Side-chain substitutions in a minibinder against an NTF2 family protein

The target is a nuclear transport factor 2 (NTF2) family protein from an Actinomycetes bacterium.

Target sequence: MRDNSSMLSDRFRTAVENGRIGQAGELFREDATFRSPVLFKPYQGREQVLKVLRAAERVLGLAGSFRYVHQLEDPVDRVAMLEFVTEVDGKQVEGIDKVTFDDEGRIRELKVMLRPASALQAVGARMAEEFPLVGLGLPN

Starting binder sequence: GPMTEEERQAEIANLKRRERNVAGWKKAAEAKLAELKRKYAAKHPKVDKPDVADGATFVLLYAIYLQILADMRKKLEQ

Computed backbone of the complex, before any changes:
């Protein structure tokens, strides 16, 4: 039984804030999925998820402003919501990382939501430029 | 800090290179979208409406980014 004062999402948060989430495969299930803020279909599998995250580190980390401002976790359903703010190409970005864990504390799904429309456009465009460079296209 | 003329010309060349790359990727995305639309219309079992929508999203994002890159380059050329 986990200590109620510690959150499953703390290791995820630390890895993101330290720019290491794209190398933190041990946090993810082999069959983990990523749901982007702009596409219907998920990227399937840990390898695909890590490629997306390495692209996101470049896009969101290049802005230099990324920080988490709230972190909430439901220990019963094993779901965390981490709110972030950043700036991309001069546009203000607000987003939510919704992280779902299995009963062993590994990430099963990462879903990202963004606002406003200008943020979605700026981040989406930069991610689309990065995807070929990390070997990604449309989700399978 | 202030950009030297050499740095400005290097960035213009970089933006031109990125424009060419994104234009190529947009063309490929357009071909993929056409393929998805054809398969969806033919009731292909592995292609649904969300697949077509995602294909369209990629084309849109590349189109938007081409305009952004061009605007950035023109600003430097002025």
């Amino acid at each position: 039984m986990r200590d109620n004062s510690s959150m499953l999402s703390d290791r995820f948060r630390t890895a993101v804030e330290n720019g290491r989430i794209g190398q933190a495969g041990e946090l993810f299930r082999e069959d983990a999925t990523f749901r982007s803020p702009v596409l219907f279909k998920p990227y399937q599998g840990r390898e695909q998820v890590l490629k997306v995250l390495r692209a996101a580190e470049r896009v969101l980390g290049l802005a230099g402003s990324f920080r988490y401002v709230h972190q909430l976790e439901d220990p019963v359903d094993r779901v965390a919501m981490l709110e972030f703010v950043t700036e991309v190409d001069g546009k203000q970005v607000e987003g939510i990382d919704k992280v779902t864990f299995d009963d062993e504390g590994r990430i099963r799904e990462l879903k990202v939501m963004l606002r406003p429309a200008s943020a979605l456009q700026a981040v989406g465009a930069r991610m689309a430029e990065e995807f070929p460079l990390v070997g990604l296209g449309l989700p399978n | 800090g202030p950009m030297t003329e050499e740095e400005r010309q290097a960035e213009i060349a970089n933006l031109k290179r990125r424009e060419r790359n994104v234009a190529g990727w947009k063309k490929a995305a357009e071909a993929k979208l056409a393929e998805l639309k054809r398969k969806y219309a033919a009731k292909h079992p592995k292609v649904d409406k969300p697949d077509v929508a995602d294909g369209a999203t990629f084309v849109l994002l590349y189109a938007i980014y081409l305009q952004i890159l061009a605007d950035m380059r023109k600003k430097l050329e002025q």

Every structure and binding outcome described here comes from computation rather than experiment.

The first mutant carries F58M and I64L, both in the binder's second helix. Judged against the starting design, its predicted hold on the target is neither firmer nor looser. Phe58 lies against target Leu39, Phe131, Gly137 and Leu138, whereas methionine touches Ala128 and Leu138. Leu64 meets target Gln121 just as isoleucine does. These hydrophobic exchanges appear to be tolerated, and the starting design remains the incumbent, the best design so far and the parent of the next mutant.

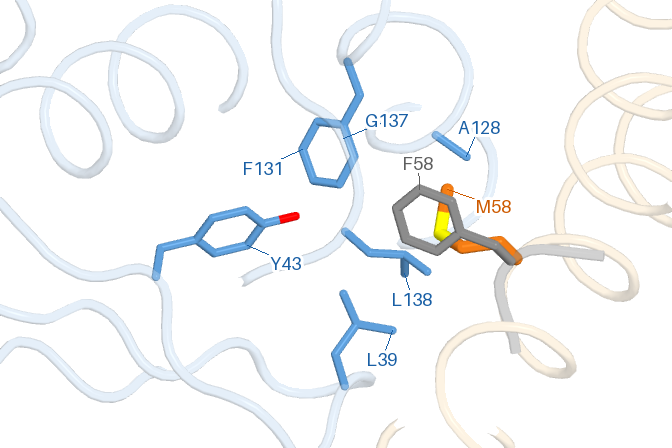
F58M near target Leu39, Ala128, Phe131 and Leu138, with the old side chain gray, the new one orange and target residues blue. Dashes in these pictures mark polar contacts in a single prediction; the text counts only contacts that most of the models share.

Together, D54L and Y62L in the second helix are predicted to be highly unfavorable for binding. In the incumbent, Asp54 hydrogen-bonds to the target backbone at Phe40 and Lys41, and Tyr62 does so at Ala128. A leucine side chain cannot form such bonds, which may explain why the mutant cannot be placed reliably on the target. Neither substitution is kept.

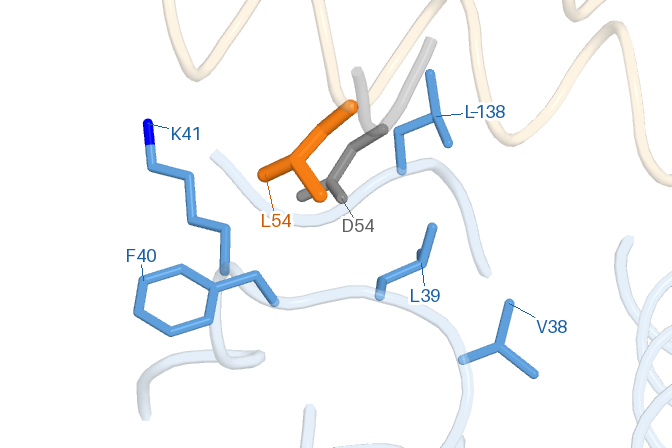
D54L beside target Leu39, Phe40 and Lys41.

A mutant with D51K, D54H, F58W and I64S is built from the incumbent. It is predicted to be much the weaker binder and is discarded. No dependable model of its complex emerges, so only the old contacts offer clues. Lys51 puts a positive charge where aspartate pairs with target Lys41, and His54 may disrupt the backbone hydrogen bonds. Their effects cannot be separated from those of enlarging residue 58 and making residue 64 polar.

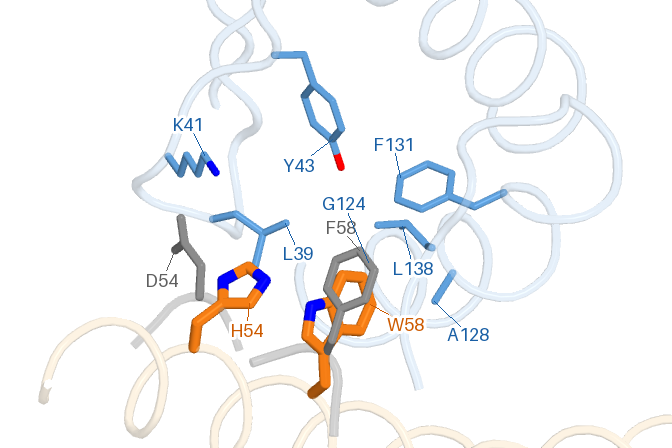
F58W and D54H with target Leu39, Lys41, Phe131 and Leu138.

Introducing W25Y into the binder's first helix decreases its predicted affinity. Tryptophan spans target Glu129 and Pro132, while the smaller tyrosine reaches only Pro132. The reduced coverage probably outweighs a new contact between binder Pro50 and target Lys41, and the incumbent stands.

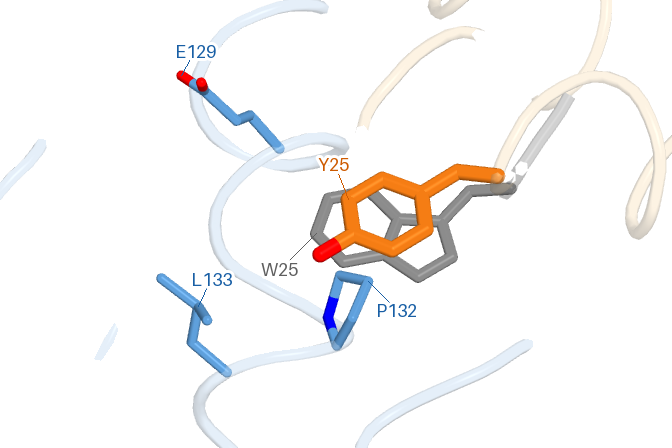
W25Y beside target Glu129, Pro132 and Leu133.

The next mutant combines R18K, K32R, D51L and L61V. Compared with the incumbent, its modelled hold is looser, and it is set aside. The salt bridges from binder Arg18 to target Glu129 and from binder Asp51 to target Lys41 disappear. Leu61 covers target Gly124, Ala125 and Ala128, but the shorter valine retains just Ala125. Residue 32 only grazes target Leu138 in either form. Lost charge pairing and thinner packing are both plausible causes.

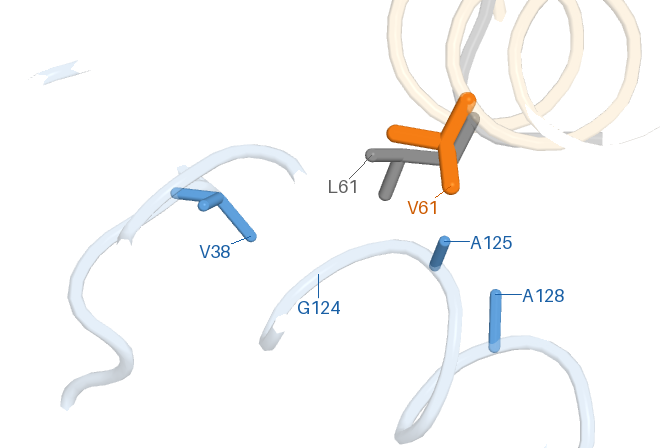
L61V with target Gly124, Ala125 and Ala128.

The pair V22N and P50D is computed to be favorable for binding. In the first helix, Val22 scarcely reaches target Glu129, whereas asparagine donates a hydrogen bond to it. At the start of the second helix, Asp50 rests on target Phe40 as proline does. The new bond could explain the gain, although neither substitution is tested alone. Binder Tyr65 loses its own bond to target Glu129, and binder Ile64 leaves target Gln121. This mutant becomes the incumbent.

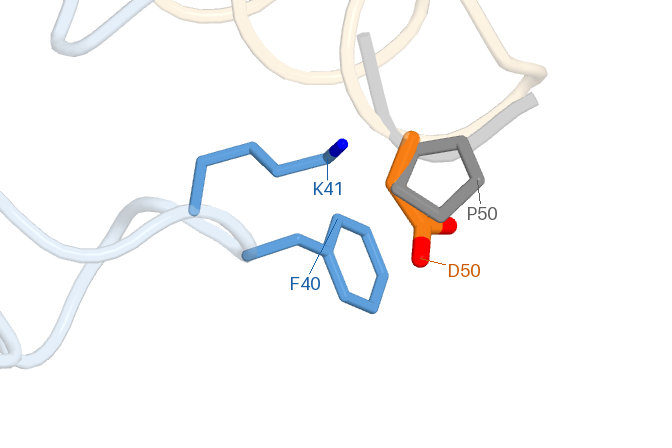
P50D beside target Phe40 and Lys41.

The D48Y mutant, made from this new incumbent, is expected to be the weaker binder. Asp48, in the loop between the binder's helices, forms a salt bridge with target Lys41, while tyrosine finds no lasting partner. Although binder Ile64 regains target Gln121, the charge pair seems to be worth more, and Asp48 stays.

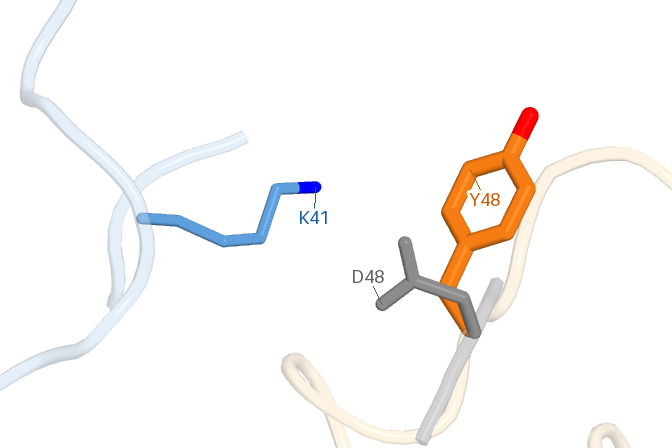
D48Y near target Lys41.

Placing Y65L in the second helix increases the computed affinity. Tyrosine lies across target Ala125, Arg126 and Glu129 and hydrogen-bonds to Arg126. Leucine gives up Arg126 but keeps the other contacts, and binder Ile64 returns to target Gln121. A compact side chain well suited to a helix may let the surfaces settle together better, even at the cost of a hydrogen bond. Y65L is carried forward.

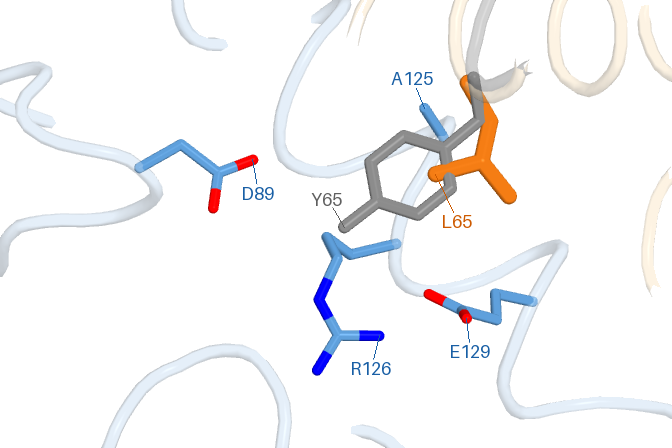
Y65L with target Ala125, Arg126 and Glu129.

R18K, K32M, I64V and L65A are then made together. Relative to the incumbent, the predicted grip is far looser, and the mutant is dropped. Its position on the target is too uncertain for new contacts to be read. Shortening binder residues 64 and 65 probably removes packing against target Gln121, Ala125 and Glu129, and Lys18 may again fail to replace arginine's salt bridge.

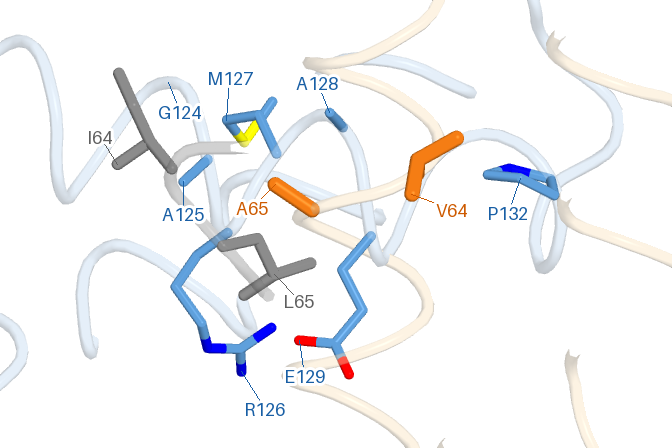
L65A and I64V, with the mutant laid onto the earlier design's pose, near target Ala125, Arg126 and Glu129.

F58L alone is predicted to be neutral for binding. Of the target residues around the phenylalanine ring, leucine retains only Leu138, and binder Asp51 also packs less closely against target Lys41. The contacts do not explain why these losses cost so little, but the result agrees with the earlier methionine mutant: position 58 need not be aromatic. The incumbent keeps Phe58.

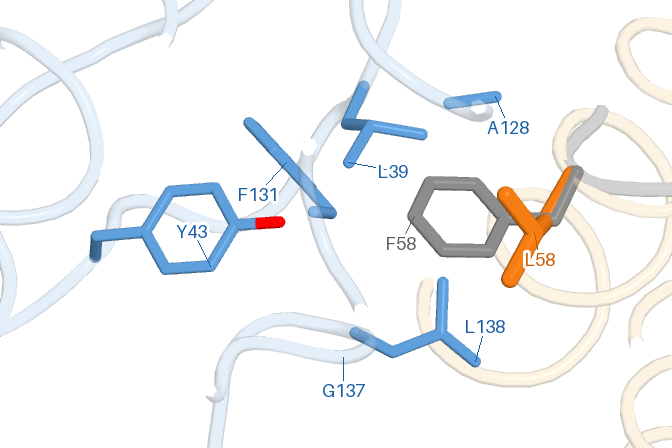
F58L among target Leu39, Phe131, Gly137 and Leu138.

Built from the incumbent, the mutant with D51A and Y62L is by far the weaker binder in the model and is rejected. Ala51 cannot form the salt bridge to target Lys41. Leu62 still touches target Ala128 but lacks the hydroxyl that bonds to its backbone. Nearby, binder Phe58 trades target Leu39 and Gly137 for Ala128, and binder Leu61 loses target Ala125. Both mutants containing Y62L fare very poorly, which suggests that the hydroxyl matters, though each also removes an aspartate.

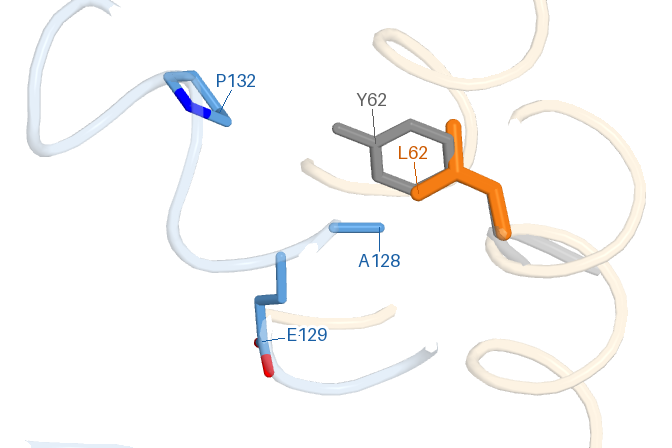
Y62L beside target Ala128, Glu129 and Pro132.

Introducing M72K near the end of the second helix raises the predicted affinity. Methionine has no persistent contact with the target, but lysine forms a salt bridge with Asp89 in a target loop. Its long, positively charged side chain appears to extend the interface without disturbing existing contacts. Lys72 joins the incumbent.

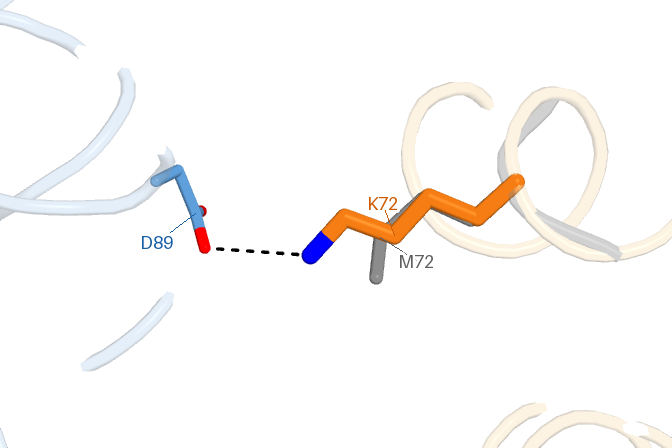
M72K near target Asp89.

Another mutant brings together N22F, D50N, F58I and L65W. Judged against the incumbent, its computed hold is much looser, and it is not retained. Phe22 cannot hydrogen-bond to target Glu129, and the branched Ile58 merely brushes target Leu39, while Asn50 stays on target Phe40. Trp65 adds contact with target Arg126, yet binder Leu61, Ile64 and Lys72 lose target Ala125, Gln121 and Asp89, respectively. The bulky indole may lever this stretch of helix away, but the blame cannot be assigned to one substitution.

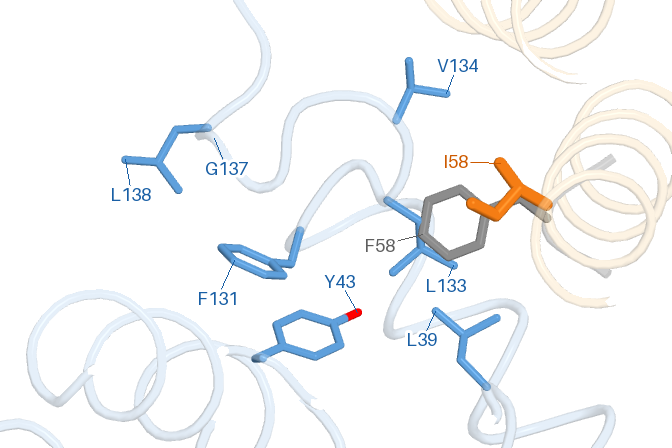
F58I with target Leu39, Phe131, Gly137 and Leu138.

The combination of A23T, W25Y, K32E and F58W is predicted to favor binding. Trp58 keeps the contacts of phenylalanine and adds target Ala128. In the first helix, Glu32 settles against target Leu138, which lysine only skims, while residue 23 remains without a steady partner. Tyr25 again touches only target Pro132, binder Asn22 packs less against target Glu129, and binder Leu61 loses target Ala125. Because W25Y alone was unfavorable earlier, fuller packing at 58 or 32 may be compensating for it. All four substitutions pass into the incumbent.

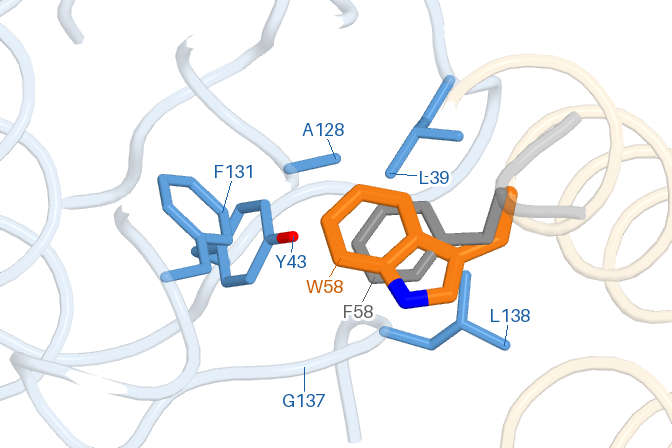
F58W among target Leu39, Ala128, Phe131, Gly137 and Leu138.

From that design comes a mutant with Y25F and D54L. It is expected to be a far weaker binder, so the incumbent is unchanged. Phe25 preserves the contact with target Pro132. Leu54 touches a broad patch of target Leu39, Phe40, Lys41, Leu138 and Pro139, but aspartate's backbone hydrogen bonds are gone, as is the salt bridge from binder Asp48 to target Lys41. Extra hydrophobic contact seems a poor replacement for these polar interactions, consistent with the earlier D54L mutant.

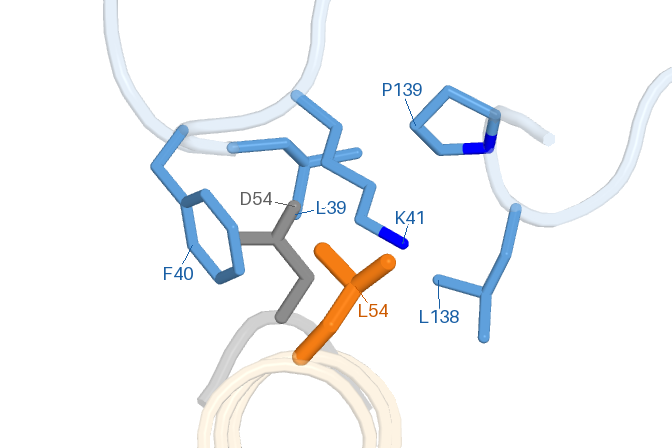
D54L with target Leu39, Phe40, Lys41, Leu138 and Pro139.

Introducing Y25F, E32S, L61R and L65E sharply lowers the modelled affinity, and none is kept. Arg61 gains a hydrogen bond to the backbone of target Leu120, but brings a charge to the largely nonpolar surface around target Gly124. Glu65 lies close to target Glu129, where repulsion is likely. Phe25 shifts from target Pro132 to Glu129, and Ser32 hardly reaches target Leu138. Binder Trp58 also loses target Gly137, and binder Lys72 its salt bridge, so several effects may contribute.

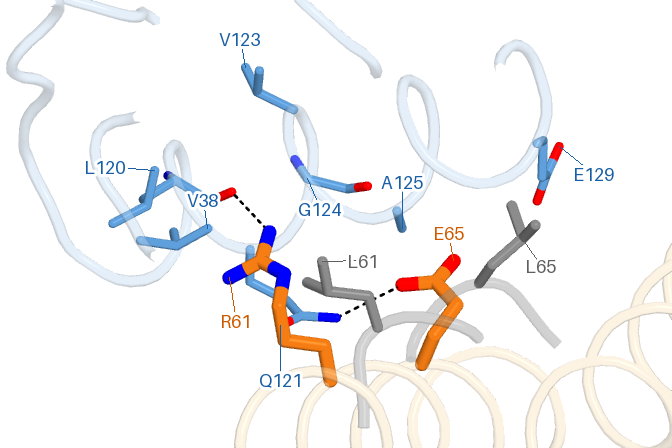
L61R and L65E near target Leu120, Gly124, Ala125 and Glu129.

With K72G, the predicted hold on the target is looser than the incumbent's. Glycine has no side chain to pair with target Asp89, and may also make the helix less stable. Binder Glu32 and Asp51 lose packing against target Leu138 and Lys41, respectively. Together with M72K, this result supports a contribution from the salt bridge, and Lys72 stays.

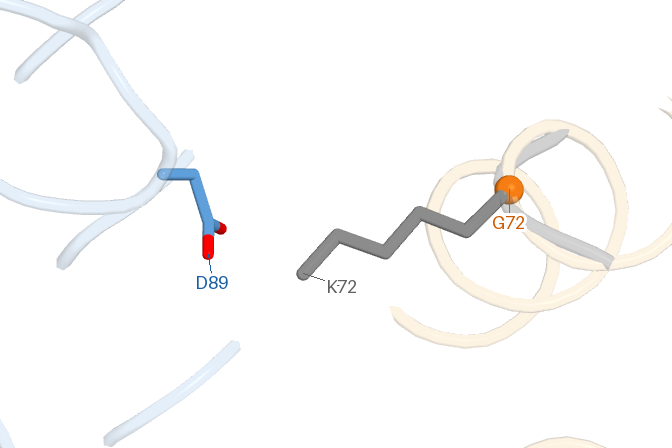
K72G near target Asp89.

The best design overall therefore carries V22N, A23T, W25Y, K32E, P50D, F58W, Y65L and M72K. It is predicted to bind far better than the starting design, and its interface is modelled with confidence.

Final binder sequence: GPMTEEERQAEIANLKRRERNNTGYKKAAEAELAELKRKYAAKHPKVDKDDVADGATWVLLYAILLQILADKRKKLEQ

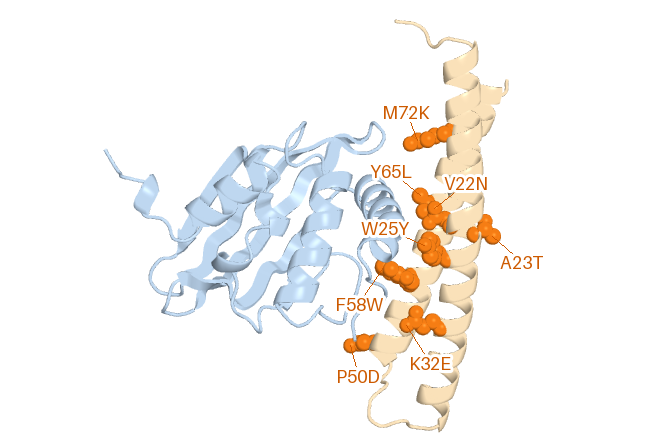
The whole final complex, with the target pale blue, the binder pale orange and side chains that differ from the start shown as orange spheres.

The predictions favor a binder whose second helix combines hydrophobic packing with well-placed polar groups. Facing the target loop from Leu39 to Lys41, they favor aspartates at binder positions 48 and 51 for salt bridges, and at 54 for backbone hydrogen bonds. Along the target helix, binder Tyr62 bonds to the backbone of Ala128, while binder Arg18 and Asn22 engage target Glu129. A lysine at binder position 72 reaches target Asp89. Among these polar residues, only Asp48 and Lys72 are supported by single substitutions; the other preferences are inferred from combinations.

For packing, the predictions favor medium-sized aliphatic side chains at binder positions 61, 64 and 65, facing the target around Gln121, Gly124 and Ala125, with the clearest evidence for Leu65. Position 58 accepts phenylalanine, methionine or leucine, and tryptophan gives the broadest contact in the best design. At position 25, tryptophan outperforms tyrosine in the only direct comparison, even though the best design carries tyrosine. The changes to avoid, on this computed evidence, are exchanging salt bridges or backbone hydrogen bonds for hydrophobic bulk, shortening the aliphatic side chains that face the target helix, and placing charges at binder positions 61 and 65.